# Substitutions at a nanobody interface with a minor capsid protein

The target was a minor capsid protein from the Terrabacteria group, or possibly one domain of it. Its site consisted mostly of loops, with aromatic and proline residues lying among charged side chains.

Target sequence: MSGIRPIPKRLLIHSVEYEEYIQDDRWGDSFAPPVTIEFVRMEPATAMNRNTTREEVVAQHVLFIDRVFSKPFVQMKEKSKVTFQGKEYEVHKVNVHYTFGPDPHHYEVELV

Starting nanobody: QVQLVESGGGLVQPGGSLRLSCAASGFTISDYLMTWVRQAPGKGPEWIAVIASETNIWRTDSTKGRFTISRDNAKNTLYLQMTSLKPEDTALYYCAKLGGINTDDDGDYRGPGTQVTVSS

This is the structural model for those sequences.
């Protein structure tokens, strides 16, 4: 982990609740109960990526999760539920950002 | 090879207590969200508790605080302490490994479960 700094902690001012999507034939679609993830950052999508022309669902927010400071550093699954300030979002895409080793540096999670 | 083996179930009278254990091998439990789930005959599964850390725990309201999830990371073992047991708690109890913490996701895994029967 040398040479590449984490996301500055002063930017990681939010907490979310995360309910992992569980695809299990016995339950159909289900969500695991909520776990609180502290020291994350919710950014409106209009601040992050305004130039997409894709016909796919456009993210409302991007959630930043940092390996060093976020607690816990959970690798979110697509279709999972994220609650922020009483509003529910769906995990649309998880972008994993690496540095020089096999361990992720941070996640950028597109929420819809 | 990921394995989860539950134990500590059995027949108990109403009002009794049991401590369920879940011995994990092939992975380190502190690197994952861990959970207890129960399934009564003819019913869907019910989430009992999830632990991310000793200070980050979810518990279902349906057991009204009678069940407590914990872990011993040195023994790589997850626990469910059950008290004031009632006939409605009769079910197959199993532990499961969910999403990874500080590691790549290896997918979900569930143990075979241990039967708890609460009867006079």
């Amino acid at each position: 982990m040398s040479g590449i700094r984490p996301i500055p902690k002063r930017l990681l001012i939010h907490s979310v609740e995360y309910e992992e999507y569980i695809q299990d034939d016995r339950w159909g679609d289900s969500f695991a109960p909520p776990v609180t993830i502290e020291f994350v950052r919710m950014e409106p999508a209009t601040a992050m990526n305004r130039n997409t022309t894709r016909e796919e669902v456009v993210a409302q927010h991007v959630l930043f999760i940092d390996r060093v400071f976020s607690k816990p550093f959970v690798q979110m699954k697509e279709k999972s539920k994220v609650t922020f300030q009483g509003k529910e979002y769906e995990v649309h895409k998880v972008n994993v950002h690496y540095t020089f080793g096999p361990d992720p540096h941070h996640y950028e999670v597109e929420l819809v | 090879q990921v394995q989860l083996v539950e134990s500590g179930g059995g027949l108990v009278q109403p009002g009794g207590s049991l401590r369920l254990s879940c011995a994990a091998s092939g992975f380190t439990i502190s690197d994952y969200l861990m959970t207890w789930v129960r399934q009564a005959p003819g019913k869907g599964p019910e989430w009992i508790a999830v632990i991310a850390s000793e200070t980050n725990i979810w518990r279902t309201d349906s057991t009204k605080g009678r069940f407590t999830i914990s872990r011993d990371n040195a023994k790589n073992t997850l626990y469910l302490q059950m008290t004031s047991l009632k006939p409605e708690d009769t079910a197959l109890y199993y532990c499961a490994k969910l999403g990874g913490i500080n590691t790549d996701d290896d997918g979900d895994y569930r143990g075979p479960g241990t039967q708890v029967t609460v009867s006079s």

Residues are numbered sequentially along each chain, not by an antibody scheme. All structures and outcomes were computed predictions of the interface, not measurements. Each mutant was made from and compared with the baseline, the best design so far, and substitutions were carried forward only where stated.

## The CDR loops and their target partners

The first mutant combined G100->F and N102->D in CDR3, where the original backbones hydrogen-bonded to those of target Q75 and F73, respectively. It came out far behind in the prediction. The nanobody shifted, both bonds disappeared, and F100 only grazed target K77. Either substitution could have disturbed this close approach of the two backbones.

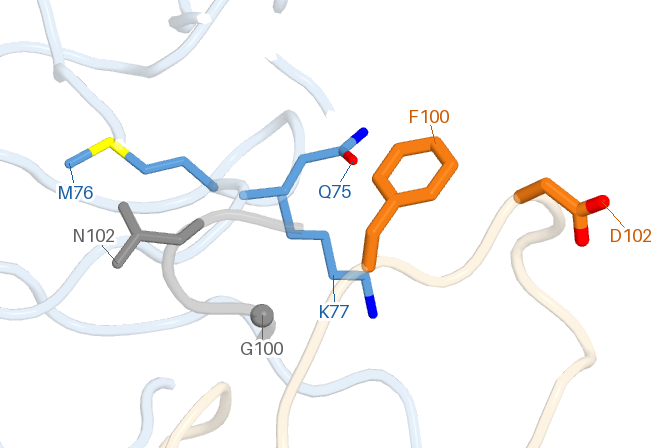
G100->F and N102->D near target Q75, M76 and K77, with old side chains gray, new ones orange and target residues blue. Dashes in these pictures mark polar contacts in a single prediction; some don't hold up in repeat predictions, and the text doesn't count them.

In CDR2, A52->R replaced an alanine that lightly touched target V35 and P72. Computed binding fell sharply. No reliable pose emerged, perhaps because a long, charged side chain was hard to accommodate beside these nonpolar residues.

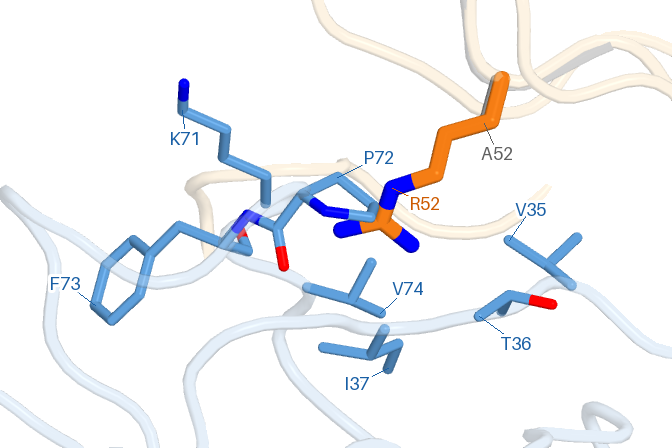
A52->R overlaid on the baseline pose, near target V35, T36 and P72.

G99->A and N102->G altered two CDR3 residues whose backbones bonded to target E20 and F73. The prediction was essentially unchanged. Both bonds survived, suggesting that neither depended on the original side chain.

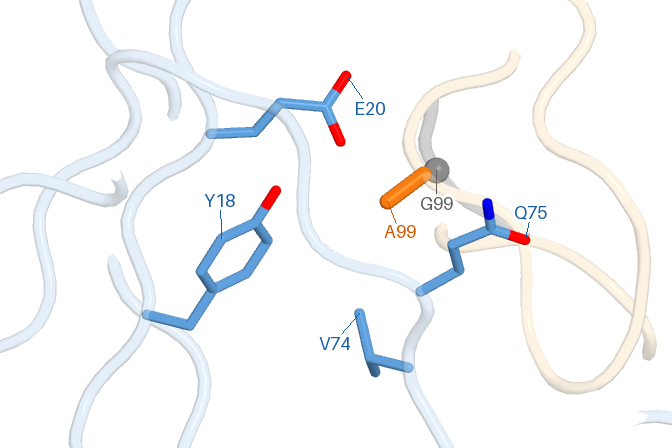
G99->A beside target Y18, E20, V74 and Q75.

The next mutant paired N102->M, at the backbone link to target F73, with D104->Q, at a marginal contact with target Q75. The pair was computed to be unfavorable. M102 lost the link, Q104 found no stable partner, and binder D108 lost its salt bridge to target K77. These missing polar contacts probably contributed.

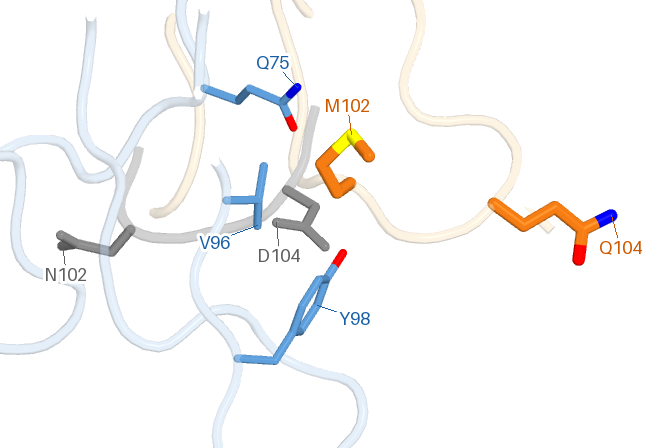
N102->M and D104->Q with target Q75, V96 and Y98.

L33->S removed a CDR1 leucine resting on target V35, while L98->R replaced a CDR3 leucine that skimmed target E20, I22 and A32. Computed binding dropped steeply, and the nanobody could not be placed with confidence. Lost nonpolar packing, a poorly accommodated arginine, or both may have been responsible.

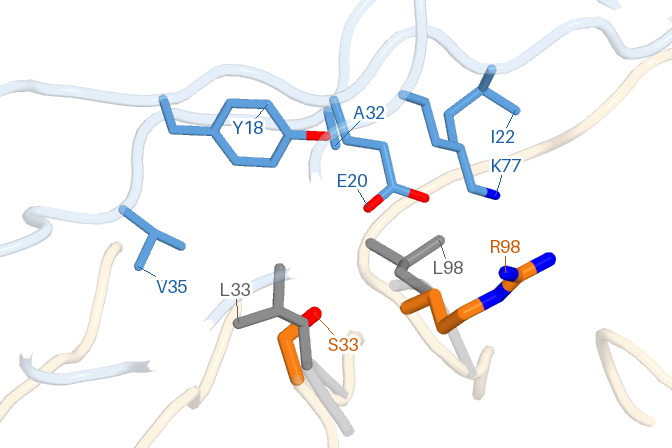
L33->S and L98->R overlaid on the baseline pose, near target E20, I22, A32 and V35.

I101->Q put a polar side chain where isoleucine had lain against target P72. This mutant came out about level in the prediction. In a shifted pose, Q101 made only faint contacts and binder N102 lost its bond to target F73. New packing of binder L33 against target Y18 and V74 may have compensated.

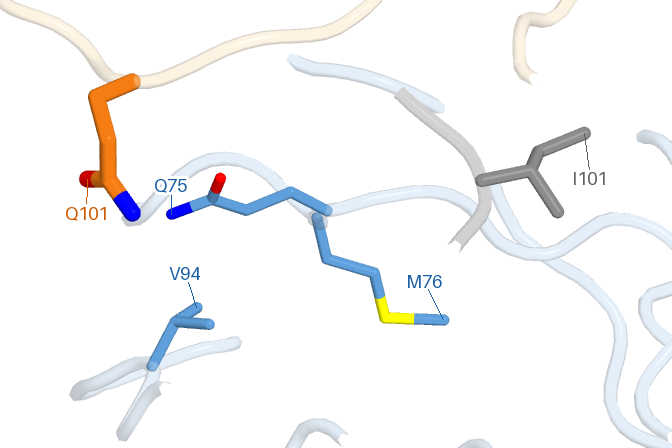
I101->Q with target Q75, M76 and V94.

G99->H was combined with D105->Y. The glycine backbone had bonded to target E20, while the aspartate had made a backbone bond to target Q75 and a salt bridge to target K77. The combination was computed to be strongly unfavorable. H99 kept its bond and lay against target E20 and K77, but Y105 had no lasting contact, and binder G100, I101 and D108 each lost an interaction. Added bulk at either position may have distorted the loop.

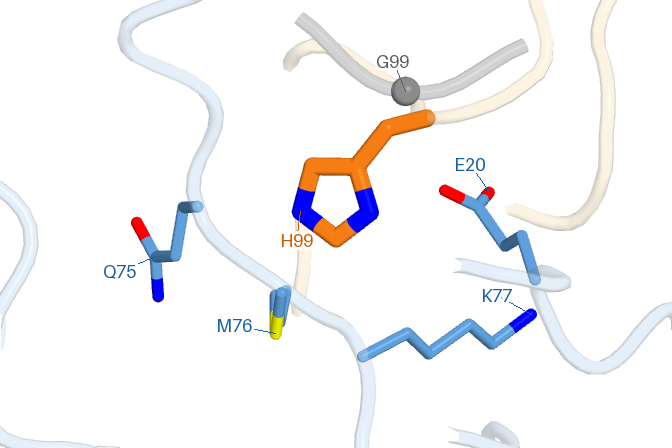
G99->H beside target E20, Q75, M76 and K77.

G100->E changed only the glycine paired with the backbone of target Q75. It fell far behind in the prediction and gave no dependable pose, despite the opposite charge of nearby target K77. Together with the earlier phenylalanine mutant, this suggested a need for glycine's small size or backbone freedom.

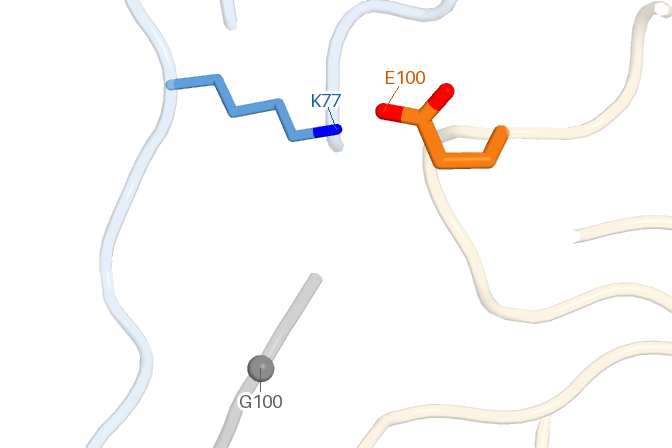
G100->E overlaid on the baseline pose, beside target K77.

## CDR3 between the target's nonpolar and charged residues

I101->L reshaped the side chain touching target P72, and D108->N neutralized an aspartate that bridged to target K77 but also lay near the negative target E20. Computed binding went up, and this mutant became the baseline. L101 contacted both P72 and V74 of the target, while N108 hydrogen-bonded to target E20 and K77. Elsewhere, binder R110 gained a salt bridge to target D25. The amide plausibly relieved repulsion while serving both charged neighbours, although its contribution could not be separated from the leucine's.

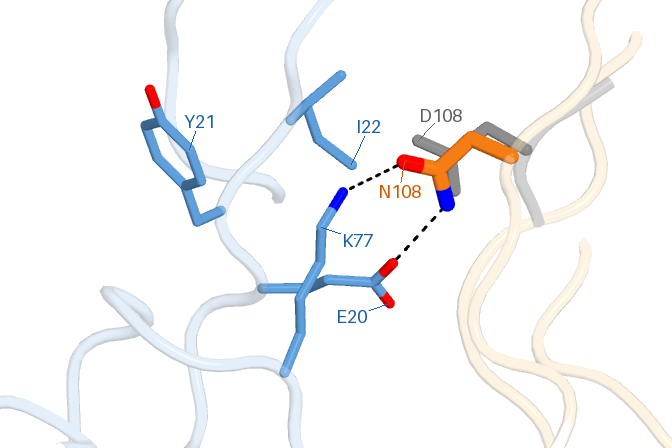
D108->N among target E20, Y21, I22 and K77.

In this baseline, binder N102 both lay against target F73 and bonded to its backbone. N102->Y was computed to be unfavorable. Tyrosine kept the packing but lost the bond, so an aromatic contact apparently could not replace the backbone pairing.

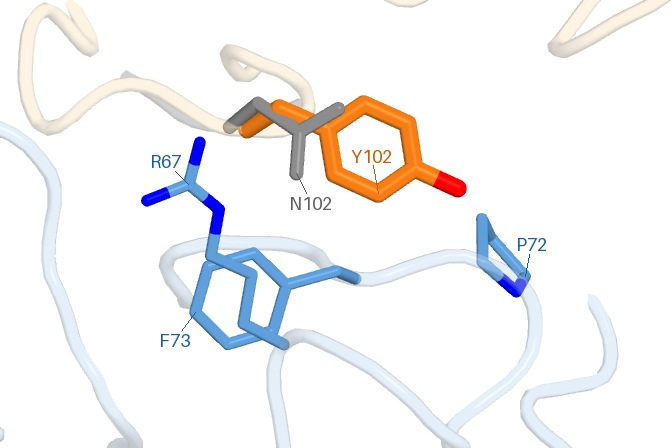
N102->Y beside target R67, P72 and F73.

N102->D altered the same contact, this time alongside T103->W, at a threonine whose backbone bonded to target Y107. The mutant came out behind in the prediction. Neither new residue held a contact, and the pose moved, separating binder L101 from target P72 and V74. The disturbance thus seemed to spread along the loop.

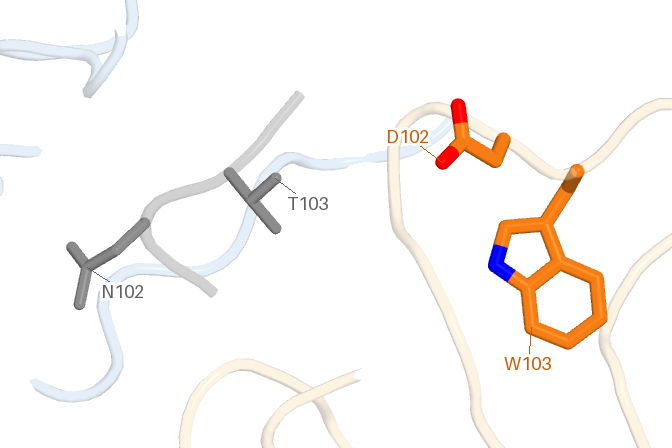
N102->D and T103->W, with no target residue near enough to be drawn.

L98->E and T103->Y replaced the leucine bordering target E20, I22 and A32 and the threonine bonded to target Y107. Computed binding went down greatly, with no credible pose. Both mutants carrying a charge at binder position 98 had now behaved alike, hinting at a nonpolar preference, but each included a second substitution.

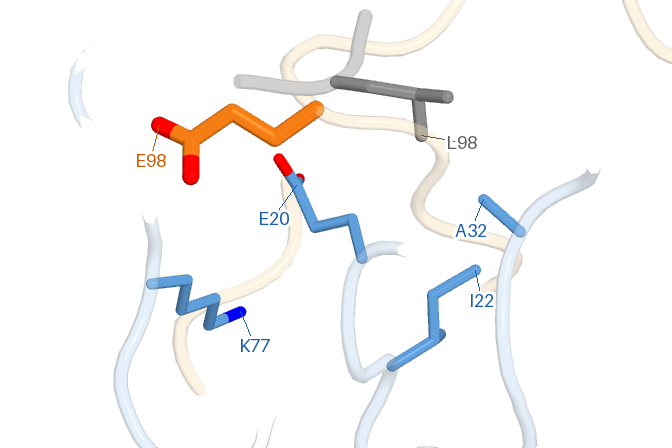
L98->E with target E20, I22, A32 and K77.

## Backbone contacts along CDR3

D105->L replaced an aspartate that still bonded through its backbone to target Q75. The substitution was computed to be unfavorable. Leucine made no persistent contact, and the shifted pose parted binder Y94 from target W27 and binder L101 from target P72. The aspartate may have supported the loop shape that presented its backbone.

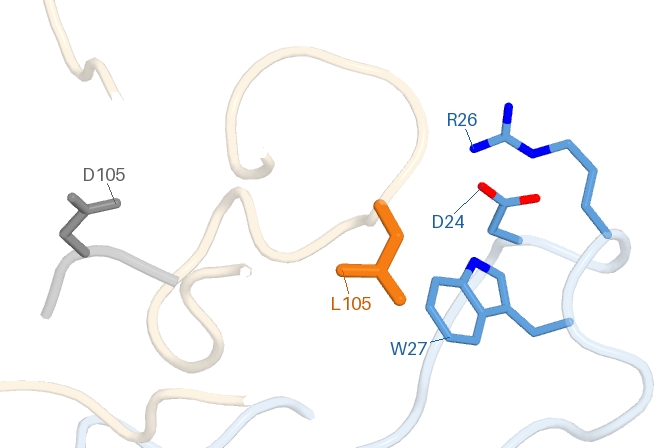
D105->L with target D24, R26 and W27.

N102->W placed a large ring at the contact with target F73. This mutant finished far behind the baseline in the prediction. The pose changed, and tryptophan lay against target E20 and I22 instead, suggesting that its bulk was accommodated only by rearranging the interface.

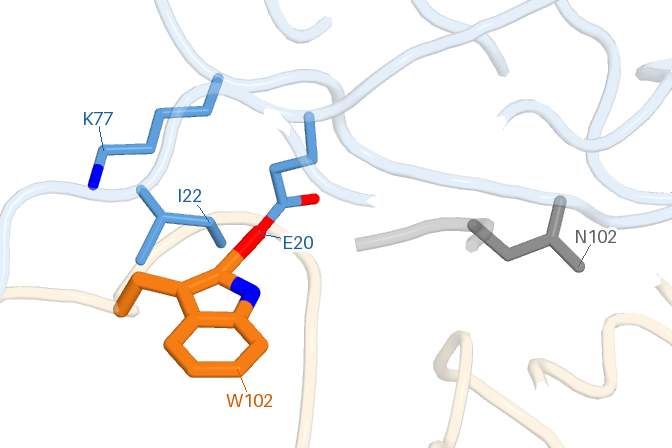
N102->W with target E20, I22 and K77.

G99->A, now made alone, added a methyl group to the residue whose backbone bonded to target E20. It came out ahead in the prediction and was carried forward. The bond remained, while binder W47 and A96 gained packing against target W27, and binder Y94 against target R26. Hydrogen bonds from binder Q39 and D104 were lost. Alanine may have restrained the loop, but its own contacts did not explain the gain.

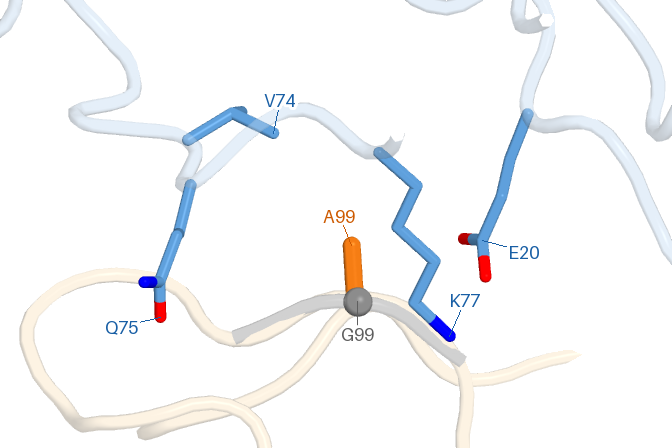
G99->A beside target E20, V74, Q75 and K77.

A99->G reversed that substitution at the bond to target E20, and N102->P altered the residue paired with target F73. Computed binding decreased markedly. G99 kept its bond, but the pose shifted and P102 lay against target K77 and E78. Proline lacks a backbone NH and restricts the chain, which probably compounded the loss of alanine.

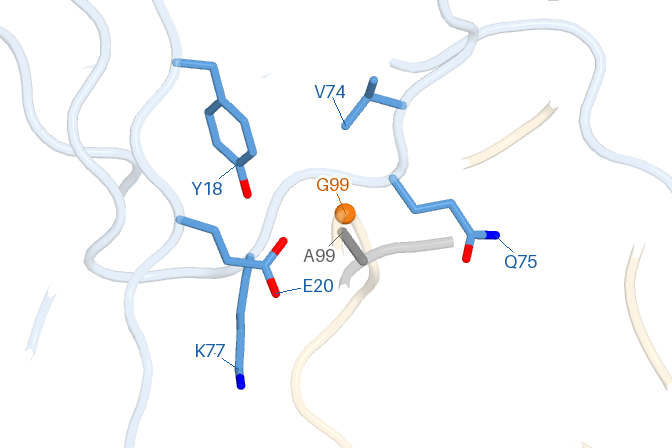
A99->G with target Y18, E20, V74, Q75 and K77.

## The interface as a whole

The best design carried G99->A, I101->L and D108->N. It came out far ahead of the starting nanobody in the prediction, with a confidently modelled interface.

Final sequence: QVQLVESGGGLVQPGGSLRLSCAASGFTISDYLMTWVRQAPGKGPEWIAVIASETNIWRTDSTKGRFTISRDNAKNTLYLQMTSLKPEDTALYYCAKLAGLNTDDDGNYRGPGTQVTVSS

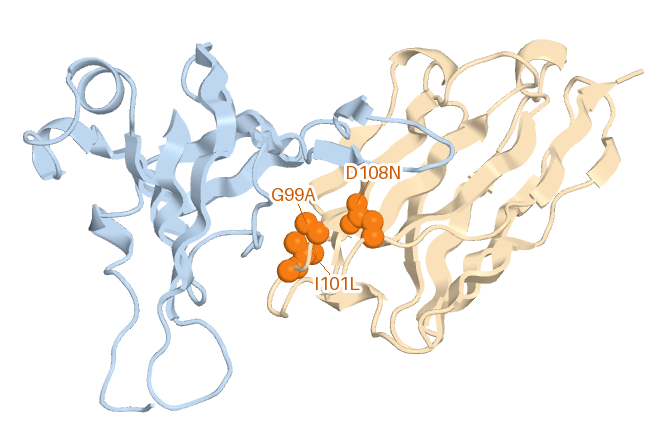
The final complex, with the target pale blue, the binder pale orange and the substituted side chains as orange spheres.

The predictions favored a binder that presented a broad nonpolar face. Binder V37, P45, W47, Y94 and A96 surrounded target W27, while binder L33, W47, V50 and W58 covered target P33 to V35. Binder R110 added salt bridges to target D24 and D25. Most of these positions were never varied, so their roles rested on modelled contacts alone.

In CDR3, the predictions favored a backbone able to bond to target E20, F73 and Q75. The preferred binder residues were alanine at 99, glycine at 100, aspartate at 105 and asparagine at 102, where glycine was tolerated alongside G99->A. Leucine at 101, against target P72 and V74, was favored together with a neutral amide at 108, between target E20 and K77. The predictions argued against arginine at binder position 52, replacement of G100, bulky residues at 102 and hydrophobic ones at 105. On the weaker evidence of paired substitutions, they also disfavored aspartate or proline at 102 and either charge at 98.